# Shaping an antibody Fv against a viral peptidase

Our target is a peptidase from a viral metagenome, and the sequence may cover just one domain of it. The site we will look at is a patch of helices and neighboring loops, where hydrophobic side chains lie among charged ones.

Target sequence: MLLKPGIDFSRLSQDCRRSLPTVAAVYAEYGLQFVITSMNDRDHGAGSLHYSNDAYDVGLARRSALLPGFFDDHADNRIEWSLIEFEIYERIKKKIGPGFDVVRESDHIHIEFDPK

Starting antibody Fv: VH: QVQLQQSDAELVKPGASVKISCKASGYISRLNIFHWVKQKPEQGLEWIGYILFGVGSAKYNEKFKGKATLTADKSSSTAYMQLNSLTSEDSAVYFCKMESGQYWGQGTTLTVSS VL: DIVMTQSQKFMSTSLGNRVSVTCKASQNVYDFLAWFQQKPGQSPKTLIYSASKRYSGVPDRFTGSGSGTDFTLTINNVQSEDLAEYFCQQYSNLPFTFGGGTKLEIK

Co-folded model of the target and the binder:
Amino acid sequence: MLLKPGIDFSRLSQDCRRSLPTVAAVYAEYGLQFVITSMNDRDHGAGSLHYSNDAYDVGLARRSALLPGFFDDHADNRIEWSLIEFEIYERIKKKIGPGFDVVRESDHIHIEFDPK
Amino acid sequence: QVQLQQSDAELVKPGASVKISCKASGYISRLNIFHWVKQKPEQGLEWIGYILFGVGSAKYNEKFKGKATLTADKSSSTAYMQLNSLTSEDSAVYFCKMESGQYWGQGTTLTVSS
Amino acid sequence: DIVMTQSQKFMSTSLGNRVSVTCKASQNVYDFLAWFQQKPGQSPKTLIYSASKRYSGVPDRFTGSGSGTDFTLTINNVQSEDLAEYFCQQYSNLPFTFGGGTKLEIK
């Protein structure tokens, strides 16, 4: 797991923090490390969840760092990155458990804890 | 460069199963995805599903669940599609493709005839 | 399922002309759209991915445009080898779906 500069990981809620191993495990199936690119530092339309630190954004797979022992496929135009990103999104949704919303956006995956 | 070579045309009876192969020559990344596409002469193209080569994860068009099974063999750089319980509606040309369709196999004609 | 509609099944043109093949999605597919060419008796070939990006080796007279729901493949300076059927495909959501195709005839 990597963090974009300026992100304070310690502010993330306990429920959201418990989801991070699931995200890490999914990315690792693809030989990738996930990057947290945002938490509550931007307008995501759900202002109350931002103030509780119950959301975080994960960078797209095409921009993720490789795990040791994998070669850099990011420059290889043979990889269908939108499909890999879709696979990662779907696996996170399936494995993350109830109470989480997982939203695929054009430049990141948004993850929030919003139990119904 | 990658070339995709599919197995030969099949003539089979209703109720049978077939397994179509798609062998890649050249380097294949574990992140590469193989798609399967059905084409009937008058009905255009239908996406059957894909398999993520290194992971072995498959996704299917719901229309083809139970009909098609996708597998991959990393040691031979080969993707497979098995079609079960064949009927005349399964008669078509089947293509494998890779890299958003930059590489297509030559097609495998399946004829299901009584 | 996302329905991809190519409203013209047949188009006819002359050498050197410009033609435009259209494709409409039933919902937003962003730029997750590809264009394919299939010449008679051959496998399909990808021309365009991400709505507007050409694959290597595709002549620059092929251009893709549009986003969201409305997409266009434009063929400038039509050549005799452009006799083919053209398909769009969305890959935004499962199941991935193709347009019905547009057959280009050259007089």
């Amino acid at each position: 797991m990597l963090l974009k500069p300026g992100i304070d990981f310690s502010r993330l809620s306990q429920d959201c923090r418990r989801s991070l191993p699931t995200v890490a495990a999914v990315y690792a199936e693809y030989g990738l490390q996930f990057v947290i690119t945002s938490m509550n530092d931007r307008d995501h339309g759900a202002g109350s969840l931002h103030y509780s630190n119950d959301a975080y954004d994960v960078g797209l797979a095409r921009r993720s760092a490789l795990l040791p022992g994998f070669f850099d496929d990011h420059a290889d135009n043979r990889i269908e990155w939108s499909l890999i990103e879709f696979e990662i999104y779907e696996r996170i949704k399936k494995k993350i458990g109830p109470g989480f919303d997982v939203v695929r956006e054009s430049d990141h995956i948004h993850i929030e804890f919003d139990p119904k | 460069q990658v070339q995709l070579q599919q197995s030969d045309a099949e003539l089979v009876k209703p109720g049978a199963s077939v397994k179509i192969s798609c062998k890649a020559s050249g380097y294949i990344s574990r992140l590469n995805i193989f798609h399967w596409v059905k084409q009937k002469p008058e009905q255009g193209l239908e996406w059957i599903g894909y398999i993520l080569f290194g992971v072995g994860s498959a996704k299917y068009n719901e229309k083809f669940k139970g009909k098609a099974t996708l597998t991959a063999d990393k040691s031979s750089s080969t993707a497979y599609m098995q079609l079960n319980s064949l009927t005349s509606e399964d008669s078509a040309v089947y293509f494998c493709k890779m890299e958003s369709g930059q590489y297509w196999g030559q097609g495998t004609t399946l004829t299901v005839s009584s | 399922d996302i329905v991809m509609t190519q409203s013209q099944k047949f188009m006819s043109t002359s050498l050197g002309n410009r033609v435009s093949v259209t494709c409409k999605a039933s919902q937003n597919v962003y730029d997750f759209l590809a264009w394919f060419q299939q010449k008679p008796g051959q496998s399909p070939k990808t021309l365009i991915y991400s709505a507007s990006k050409r694959y290597s080796g595709v002549p620059d007279r092929f251009t893709g445009s549009g986003s969201g729901t409305d997409f266009t493949l434009t063929i400038n300076n039509v050549q005799s080898e452009d006799l083919a059927e053209y398909f769009c495909q969305q890959y935004s959501n499962l199941p991935f779906t193709f347009g019905g195709g547009t057959k280009l005839e050259i007089k």

Structures and outcomes alike are computed: they reflect predicted interface quality, and no experiment stands behind them. Binder residues carry H: or L: for the heavy or light chain, and target residues have no prefix. Numbering runs sequentially along each chain.

At the start, H:Leu31 rests against Tyr30, Trp81 and Ile84, while H:Ile33 and L:Phe96 meet Leu83. H:Tyr50 and H:Ser57 hydrogen-bond to Glu87, and H:Ser100 to Glu80. In each round, a script mutates the best design so far, and we compare the two.

## Round 1: L:Tyr30→Asn + L:Ser92→Asn

With these two asparagines, the design ranks about the same, so we keep the original. Position L:30, in CDR-L1, has no stable contact either way. In CDR-L3, L:92 bonds to Arg104 through its backbone, which asparagine can do as well as serine. The pose shifts a little without any net benefit.

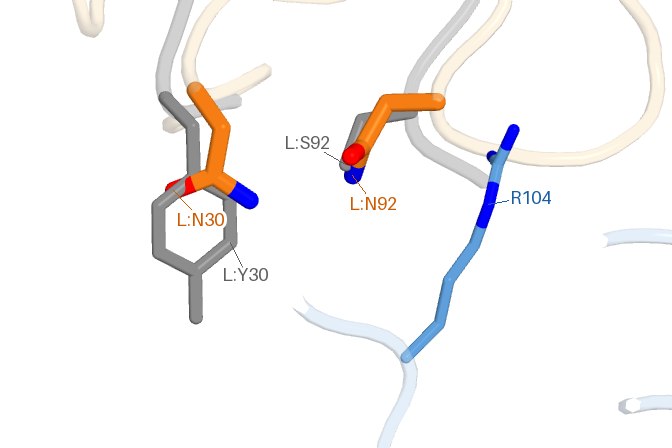
L:Ser92→Asn and L:Tyr30→Asn are shown with Arg104, with old side chains gray, new ones orange and target residues blue. These views use one predicted model apiece and draw its polar contacts as dashes; the text counts only contacts that most of the models share.

## Round 2: H:Tyr50→Glu + H:Leu52→Ile

This CDR-H2 pair ranks worse. Before, H:Tyr50 lay against Glu87 and bonded to it, and H:Leu52 leaned on Tyr30. Now the model cannot place the binder reliably. Putting a carboxylate beside Glu87 may cause repulsion, though we cannot separate that from the change in branching at H:52.

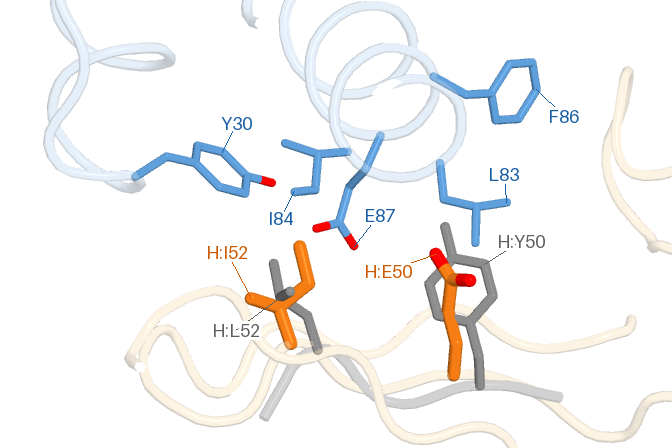
H:Leu52→Ile and H:Tyr50→Glu are shown with Tyr30, Leu83, Ile84, Phe86 and Glu87.

## Round 3: H:Tyr50→Phe + H:Ser57→Ile

The predicted effect is negative. Both mutations remove CDR-H2 hydroxyls that bonded to Glu87, and the serine also reached Arg91. No dependable pose emerges. Perhaps these charged residues are poorly served when nonpolar groups replace both partners at once.

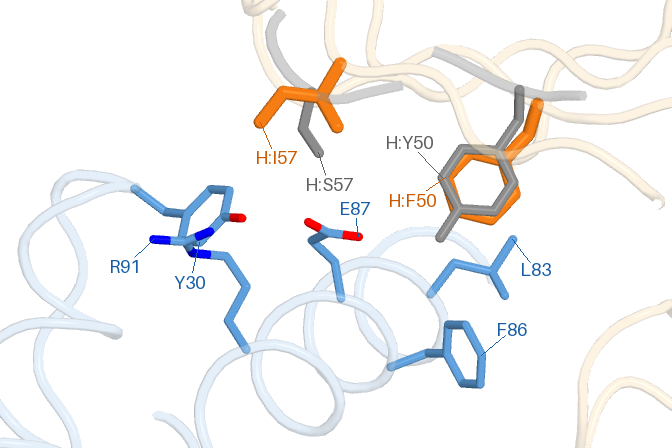
H:Ser57→Ile and H:Tyr50→Phe appear with Tyr30, Leu83, Phe86, Glu87 and Arg91.

## Round 4: H:Ser29→Tyr + L:Tyr49→Trp

This pair outperforms the starting design in silico, and we carry both mutations forward. In CDR-H1, H:Ser29 only grazed Phe71 and Asp73, whereas tyrosine settles against Phe70. In the light-chain framework, L:Tyr49 had no lasting contact, and tryptophan reaches Arg78 and Ile79.

Larger rings plausibly fill space at both edges of the site, but neither can take the credit alone. The pose also moves: H:Lys59 forms a salt bridge with Glu87, and H:Leu31 trades Ile84 for Leu32.

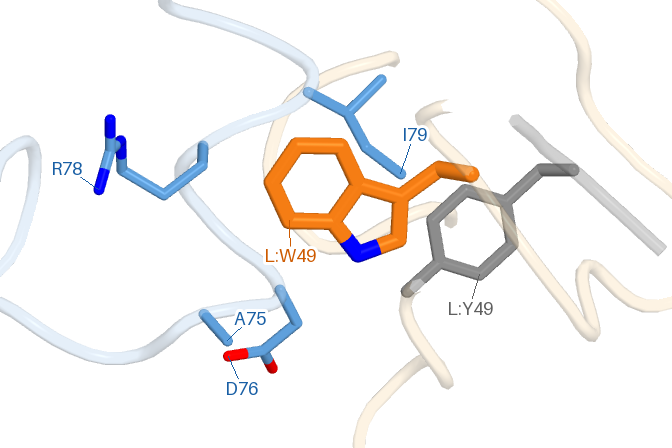
L:Tyr49→Trp is shown with Ala75, Asp76, Arg78 and Ile79.

## Round 5: H:Ile33→Phe + H:Glu99→Arg

The result ranks better and becomes the best design so far. In CDR-H1, isoleucine met Leu83, while phenylalanine spreads across Glu80, Leu83 and Ile84. In CDR-H3, glutamate sat against Ile79, Glu80 and Leu83, while arginine just brushes Asp72, Ala75 and Glu80.

We might infer better coverage of the helix, relief from having two acids together, or both. As the pose adjusts, L:Asp31 gains a salt bridge to Arg78, and H:Lys59 switches from Glu87 to Glu90.

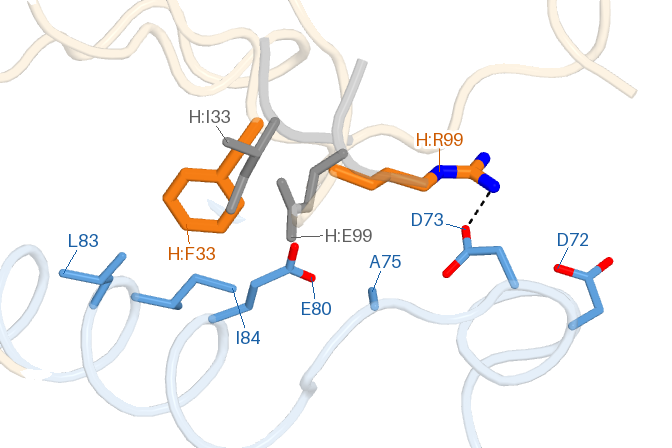
H:Glu99→Arg and H:Ile33→Phe are shown with Asp72, Asp73, Ala75, Glu80, Leu83 and Ile84, with the old binder laid onto the new pose.

## Round 6: H:Arg30→Lys + H:Phe33→Leu

These CDR-H1 mutations rank far worse. H:Arg30 bonded to the backbone of Glu29, but lysine only skims that stretch. Leucine at H:33 keeps Leu83 and Ile84 and lets go of Glu80. Both swaps look conservative, yet preserving charge and hydrophobicity need not preserve reach or shape.

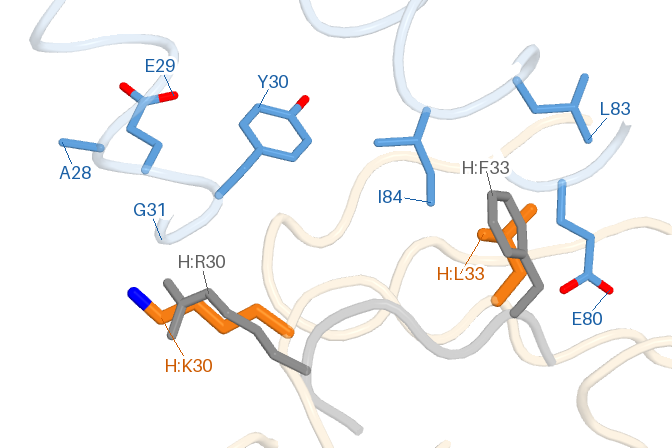
H:Phe33→Leu and H:Arg30→Lys are shown with Ala28 through Gly31, Glu80, Leu83 and Ile84.

## Round 7: H:Tyr50→Leu + L:Tyr91→Gln + L:Phe96→His

In silico, the trio underperforms by a wide margin. Leucine at H:50 loses Glu87 and hardly reaches Leu83. In CDR-L3, glutamine keeps Ile79 but gives up the packing and hydrogen bond that L:Tyr91 made with Asp76. Position L:96 is marginal before and after. The losses at both acids are likely contributors.

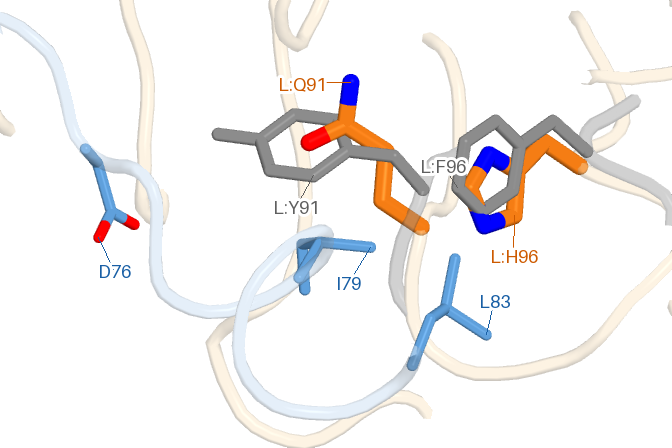
L:Tyr91→Gln and L:Phe96→His appear with Asp76, Ile79 and Leu83.

## Round 8: H:Tyr50→Phe + L:Ser92→Asp

Here the predicted effect is strongly negative. Phenylalanine lacks the hydroxyl that bonded to Glu87, and aspartate adds a charge where L:Ser92 grazed Ile79. An extra acid may be unwelcome on this acid-rich surface, but without a trustworthy pose we cannot tell which mutation matters.

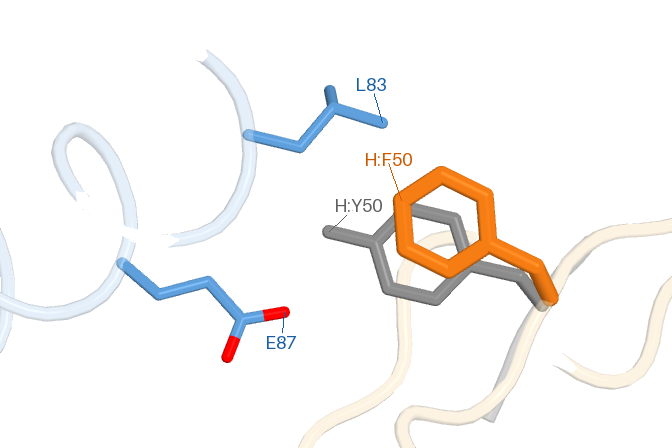
H:Tyr50→Phe is shown with Leu83 and Glu87, with the variant laid onto the earlier design's pose.

## Round 9: H:Val55→Lys + L:Phe32→Lys

The two lysines rank worse. In CDR-H2, H:Lys55 keeps valine's contact with Tyr30 and adds a salt bridge to Glu29. In CDR-L1, however, L:Phe32 lay against Arg78 and Ile79, and lysine merely brushes Ser82.

The shifted pose also breaks the links from L:Asp31 and L:Ser50 to Arg78, and from L:Tyr91 to Asp76. A new salt bridge apparently cannot make up for what the light chain loses.

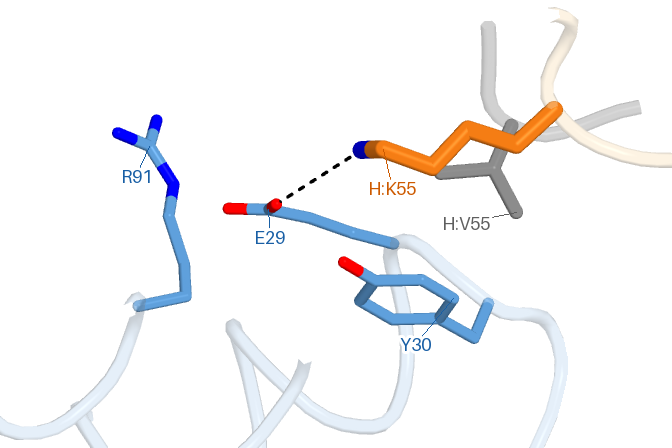
H:Val55→Lys is shown with Glu29, Tyr30 and Arg91.

## Round 10: H:Leu31→Ser + H:Tyr50→Ser

This variant ranks far worse and yields no convincing pose. H:Leu31 was nestled among Tyr30, Leu32 and Ile84, and H:Tyr50 covered Leu83 and Glu87. A small polar serine would probably leave the leucine's hydrophobic niche unfilled, although both mutations remove bulk.

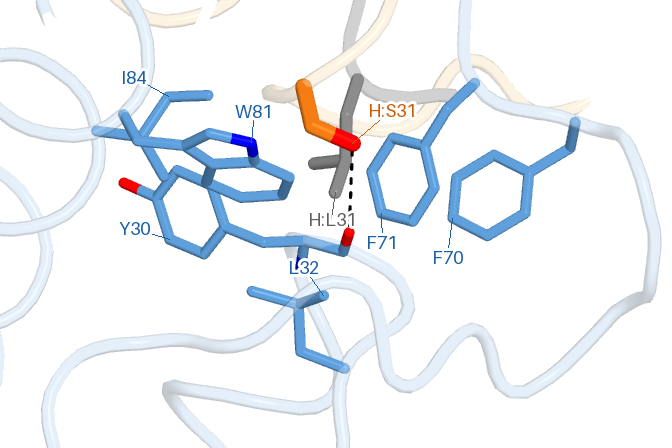
H:Leu31→Ser appears with Tyr30, Leu32, Phe70, Phe71, Trp81 and Ile84.

## Round 11: H:Phe33→His + L:Ser56→His

The histidine pair underperforms in silico. H:His33 keeps phenylalanine's packing partners and adds hydrogen bonds to Glu80 and Glu87. In CDR-L2, L:56 loses its contact with His74, and the pose shift costs L:Tyr91 its bond to Asp76. Notice that new hydrogen bonds need not bring a net gain, perhaps because polar groups must shed water to make them.

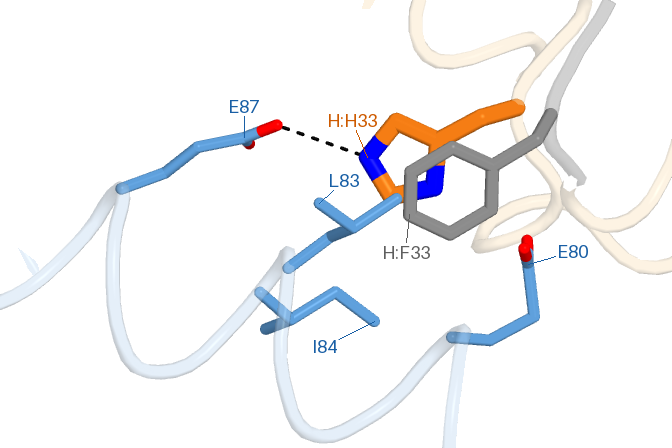
H:Phe33→His is shown with Glu80, Leu83, Ile84 and Glu87.

## Round 12: H:Tyr29→Ile + H:Phe33→Asn + H:Gln102→His

The predicted effect is large and negative, and the placement becomes uncertain. H:Tyr29 had been resting on Gly69 and Phe70 and bonding to Asp72, while H:Phe33 covered the helix. H:Gln102, in CDR-H3, had no persistent contact, so losing the two rings is the likelier cause.

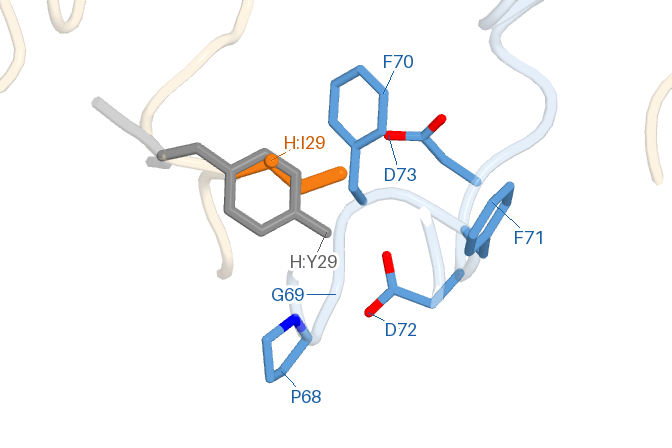
H:Tyr29→Ile is shown with Pro68 through Asp73, with the variant laid onto the earlier design's pose.

## Round 13: H:Phe33→Asn + H:Arg99→Tyr

This combination ranks far worse. Asparagine stays with Glu80, bonding to it through the backbone, but abandons Leu83 and Ile84. Tyrosine at H:99 lies on Ile79 and Leu83, replacing arginine's light contacts near the acids. The pose shifts, and light-chain hydrogen bonds to Asp76 and Arg78 disappear. A ring at H:99 does not seem to substitute for one at H:33.

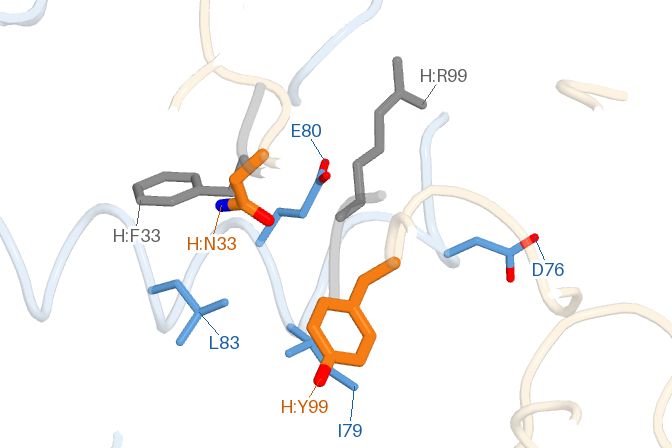
H:Arg99→Tyr and H:Phe33→Asn are shown with Asp76, Ile79, Glu80 and Leu83, with the old binder laid onto the new pose.

## Round 14: H:Arg30→Asn + H:Tyr103→Phe + L:Ser56→Arg

The predicted effect is neutral, and the best design so far stays. Asparagine drops H:Arg30's bond to the Glu29 backbone. H:103, in CDR-H3, makes no regular contact in either form, and L:56 still meets His74. The Glu29 bond thus looks dispensable, which points suspicion in round 6 toward the loss of H:Phe33.

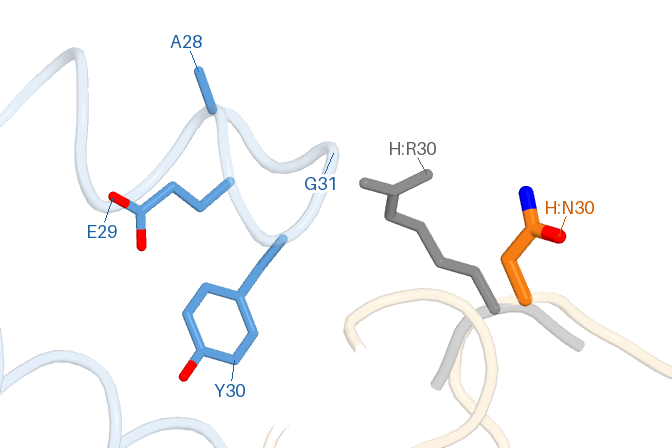
H:Arg30→Asn appears with Ala28, Glu29, Tyr30 and Gly31.

## Round 15: L:Asp31→Asn + L:Tyr91→Phe + L:Phe96→Leu

These light-chain mutations rank worse. Neutralizing L:31 removes the salt bridge to Arg78, and phenylalanine at L:91 keeps Ile79 but loses Asp76. L:Leu96 sits more firmly on Leu83 than its predecessor, and other residues pick up Ser82, Arg104 and Ser106. Those gains seem a poor exchange for the polar links.

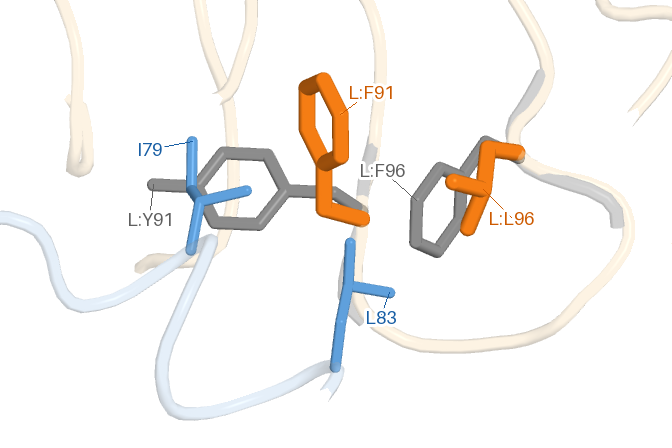
L:Tyr91→Phe and L:Phe96→Leu are shown with Ile79 and Leu83, with the old binder laid onto the new pose.

## Round 16: H:Phe33→Lys + H:Ser57→Tyr

In silico this pair comes out about level, and we do not keep it. The binder adopts a different pose. Lysine exchanges phenylalanine's packing for a salt bridge to Glu80, while H:57 leaves Glu87 and lays its new ring across Ile79, Glu80 and Leu83. The tyrosine may be taking over coverage of the helix.

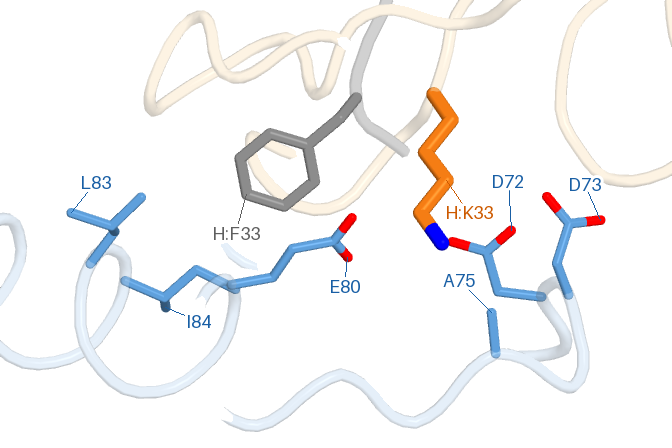
H:Phe33→Lys is shown with Asp72, Asp73, Ala75, Glu80, Leu83 and Ile84.

## Round 17: H:Tyr29→Asn + H:Ser100→Arg + L:Phe32→Leu

The ranking is essentially unchanged, so these are set aside too. H:Asn29 retains Phe70 and bonds to the Gly69 backbone instead of Asp72, suggesting that a ring is optional here. In CDR-H3, H:100 trades its bonds to Glu80 for the Asp76 backbone. L:Leu32 loses Ile79 and scarcely reaches Arg78. Gains and losses may cancel.

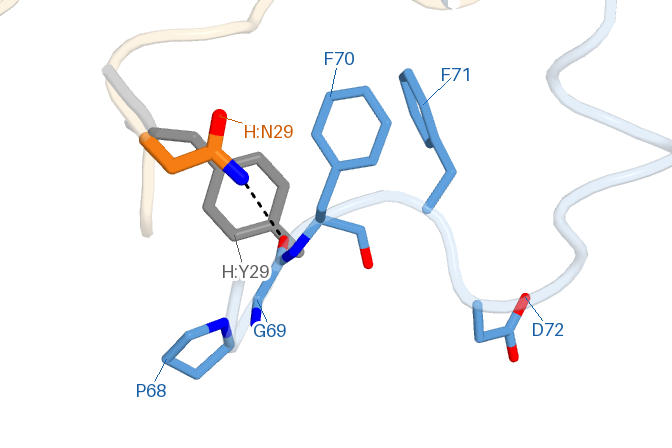
H:Tyr29→Asn appears with Pro68, Gly69, Phe70, Phe71 and Asp72.

## Round 18: H:Tyr50→Thr + H:Ser100→Asn + L:Trp49→Tyr

This trio ranks better, and we adopt it. Threonine gives up H:Tyr50's contacts with Leu83 and Glu87. H:Asn100 bonds to the Ala75 backbone in place of Glu80, and H:His35 now bonds to that acid. The restored L:Tyr49 rests on Ala75 and Asp76, where tryptophan met His74 and Asp76.

Elsewhere, H:Leu31 gains Leu67, H:Leu52 gains Ile84, and H:Lys59 lets go of Glu90. So H:Tyr50 is not essential. A smaller residue may let its neighbors settle closer, but the contacts do not explain why this replacement succeeds where the earlier ones, all with other partners, fail.

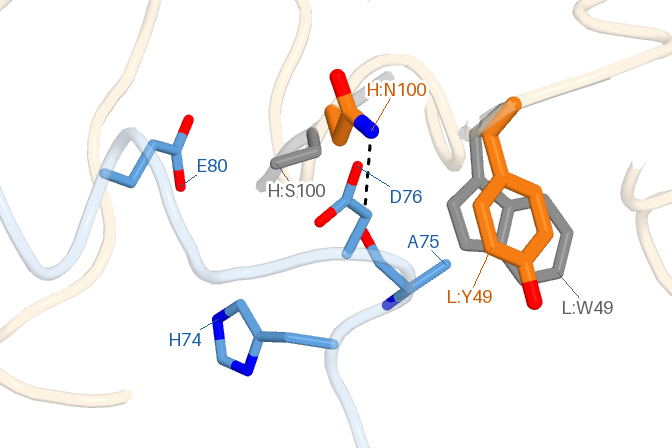
L:Trp49→Tyr and H:Ser100→Asn are shown with His74, Ala75, Asp76 and Glu80.

## The resulting design

The best design overall is the one from round 18: VH: QVQLQQSDAELVKPGASVKISCKASGYIYRLNFFHWVKQKPEQGLEWIGTILFGVGSAKYNEKFKGKATLTADKSSSTAYMQLNSLTSEDSAVYFCKMRNGQYWGQGTTLTVSS VL: DIVMTQSQKFMSTSLGNRVSVTCKASQNVYDFLAWFQQKPGQSPKTLIYSASKRYSGVPDRFTGSGSGTDFTLTINNVQSEDLAEYFCQQYSNLPFTFGGGTKLEIK

It carries H:Ser29→Tyr + H:Ile33→Phe + H:Tyr50→Thr + H:Glu99→Arg + H:Ser100→Asn, with the light chain back at its original sequence. It ranks far better than the start, and its predicted interface is moderately confident.

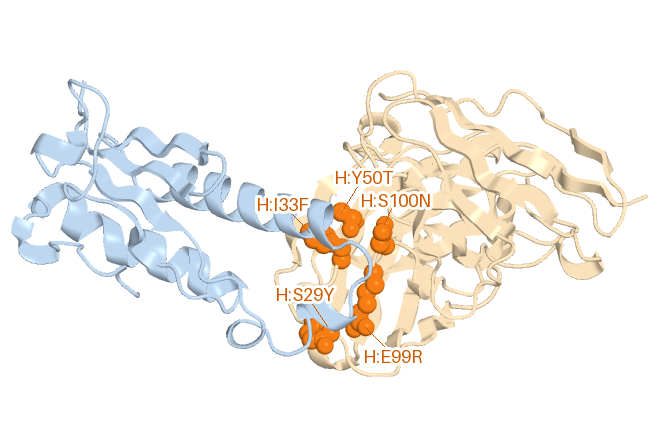
The whole final complex has the target in pale blue, the binder in pale orange and side chains that differ from the start as orange spheres.

## What this target wants from a binder

The predictions favor a hydrophobic center, with leucine at H:31 among Tyr30, Leu32, Leu67, Phe70, Trp81 and Ile84, and phenylalanine at H:33 across Glu80, Leu83 and Ile84. H:Leu52 and H:Val55 add cover on Tyr30, and H:29 appears to suit a side chain that both reaches Phe70 and hydrogen-bonds nearby.

Around that center, they favor matched polar partners: H:His35 for Glu80, H:Ser57 and H:Lys59 for Glu87, L:Asp31 for Arg78, and the hydroxyls of L:Tyr91 and L:Ser50 for Asp76. In CDR-H3, the preferred design has arginine at H:99, against His74, and asparagine at H:100 for the Ala75 backbone.

They disfavor adding acids near this acidic face, shrinking H:Leu31, replacing H:Phe33 without other cover for the helix, and breaking the light chain's polar links to Asp76 and Arg78. Position H:50 seems to depend on its context. Since every round changes several residues together, each of these preferences remains an inference from computed combinations.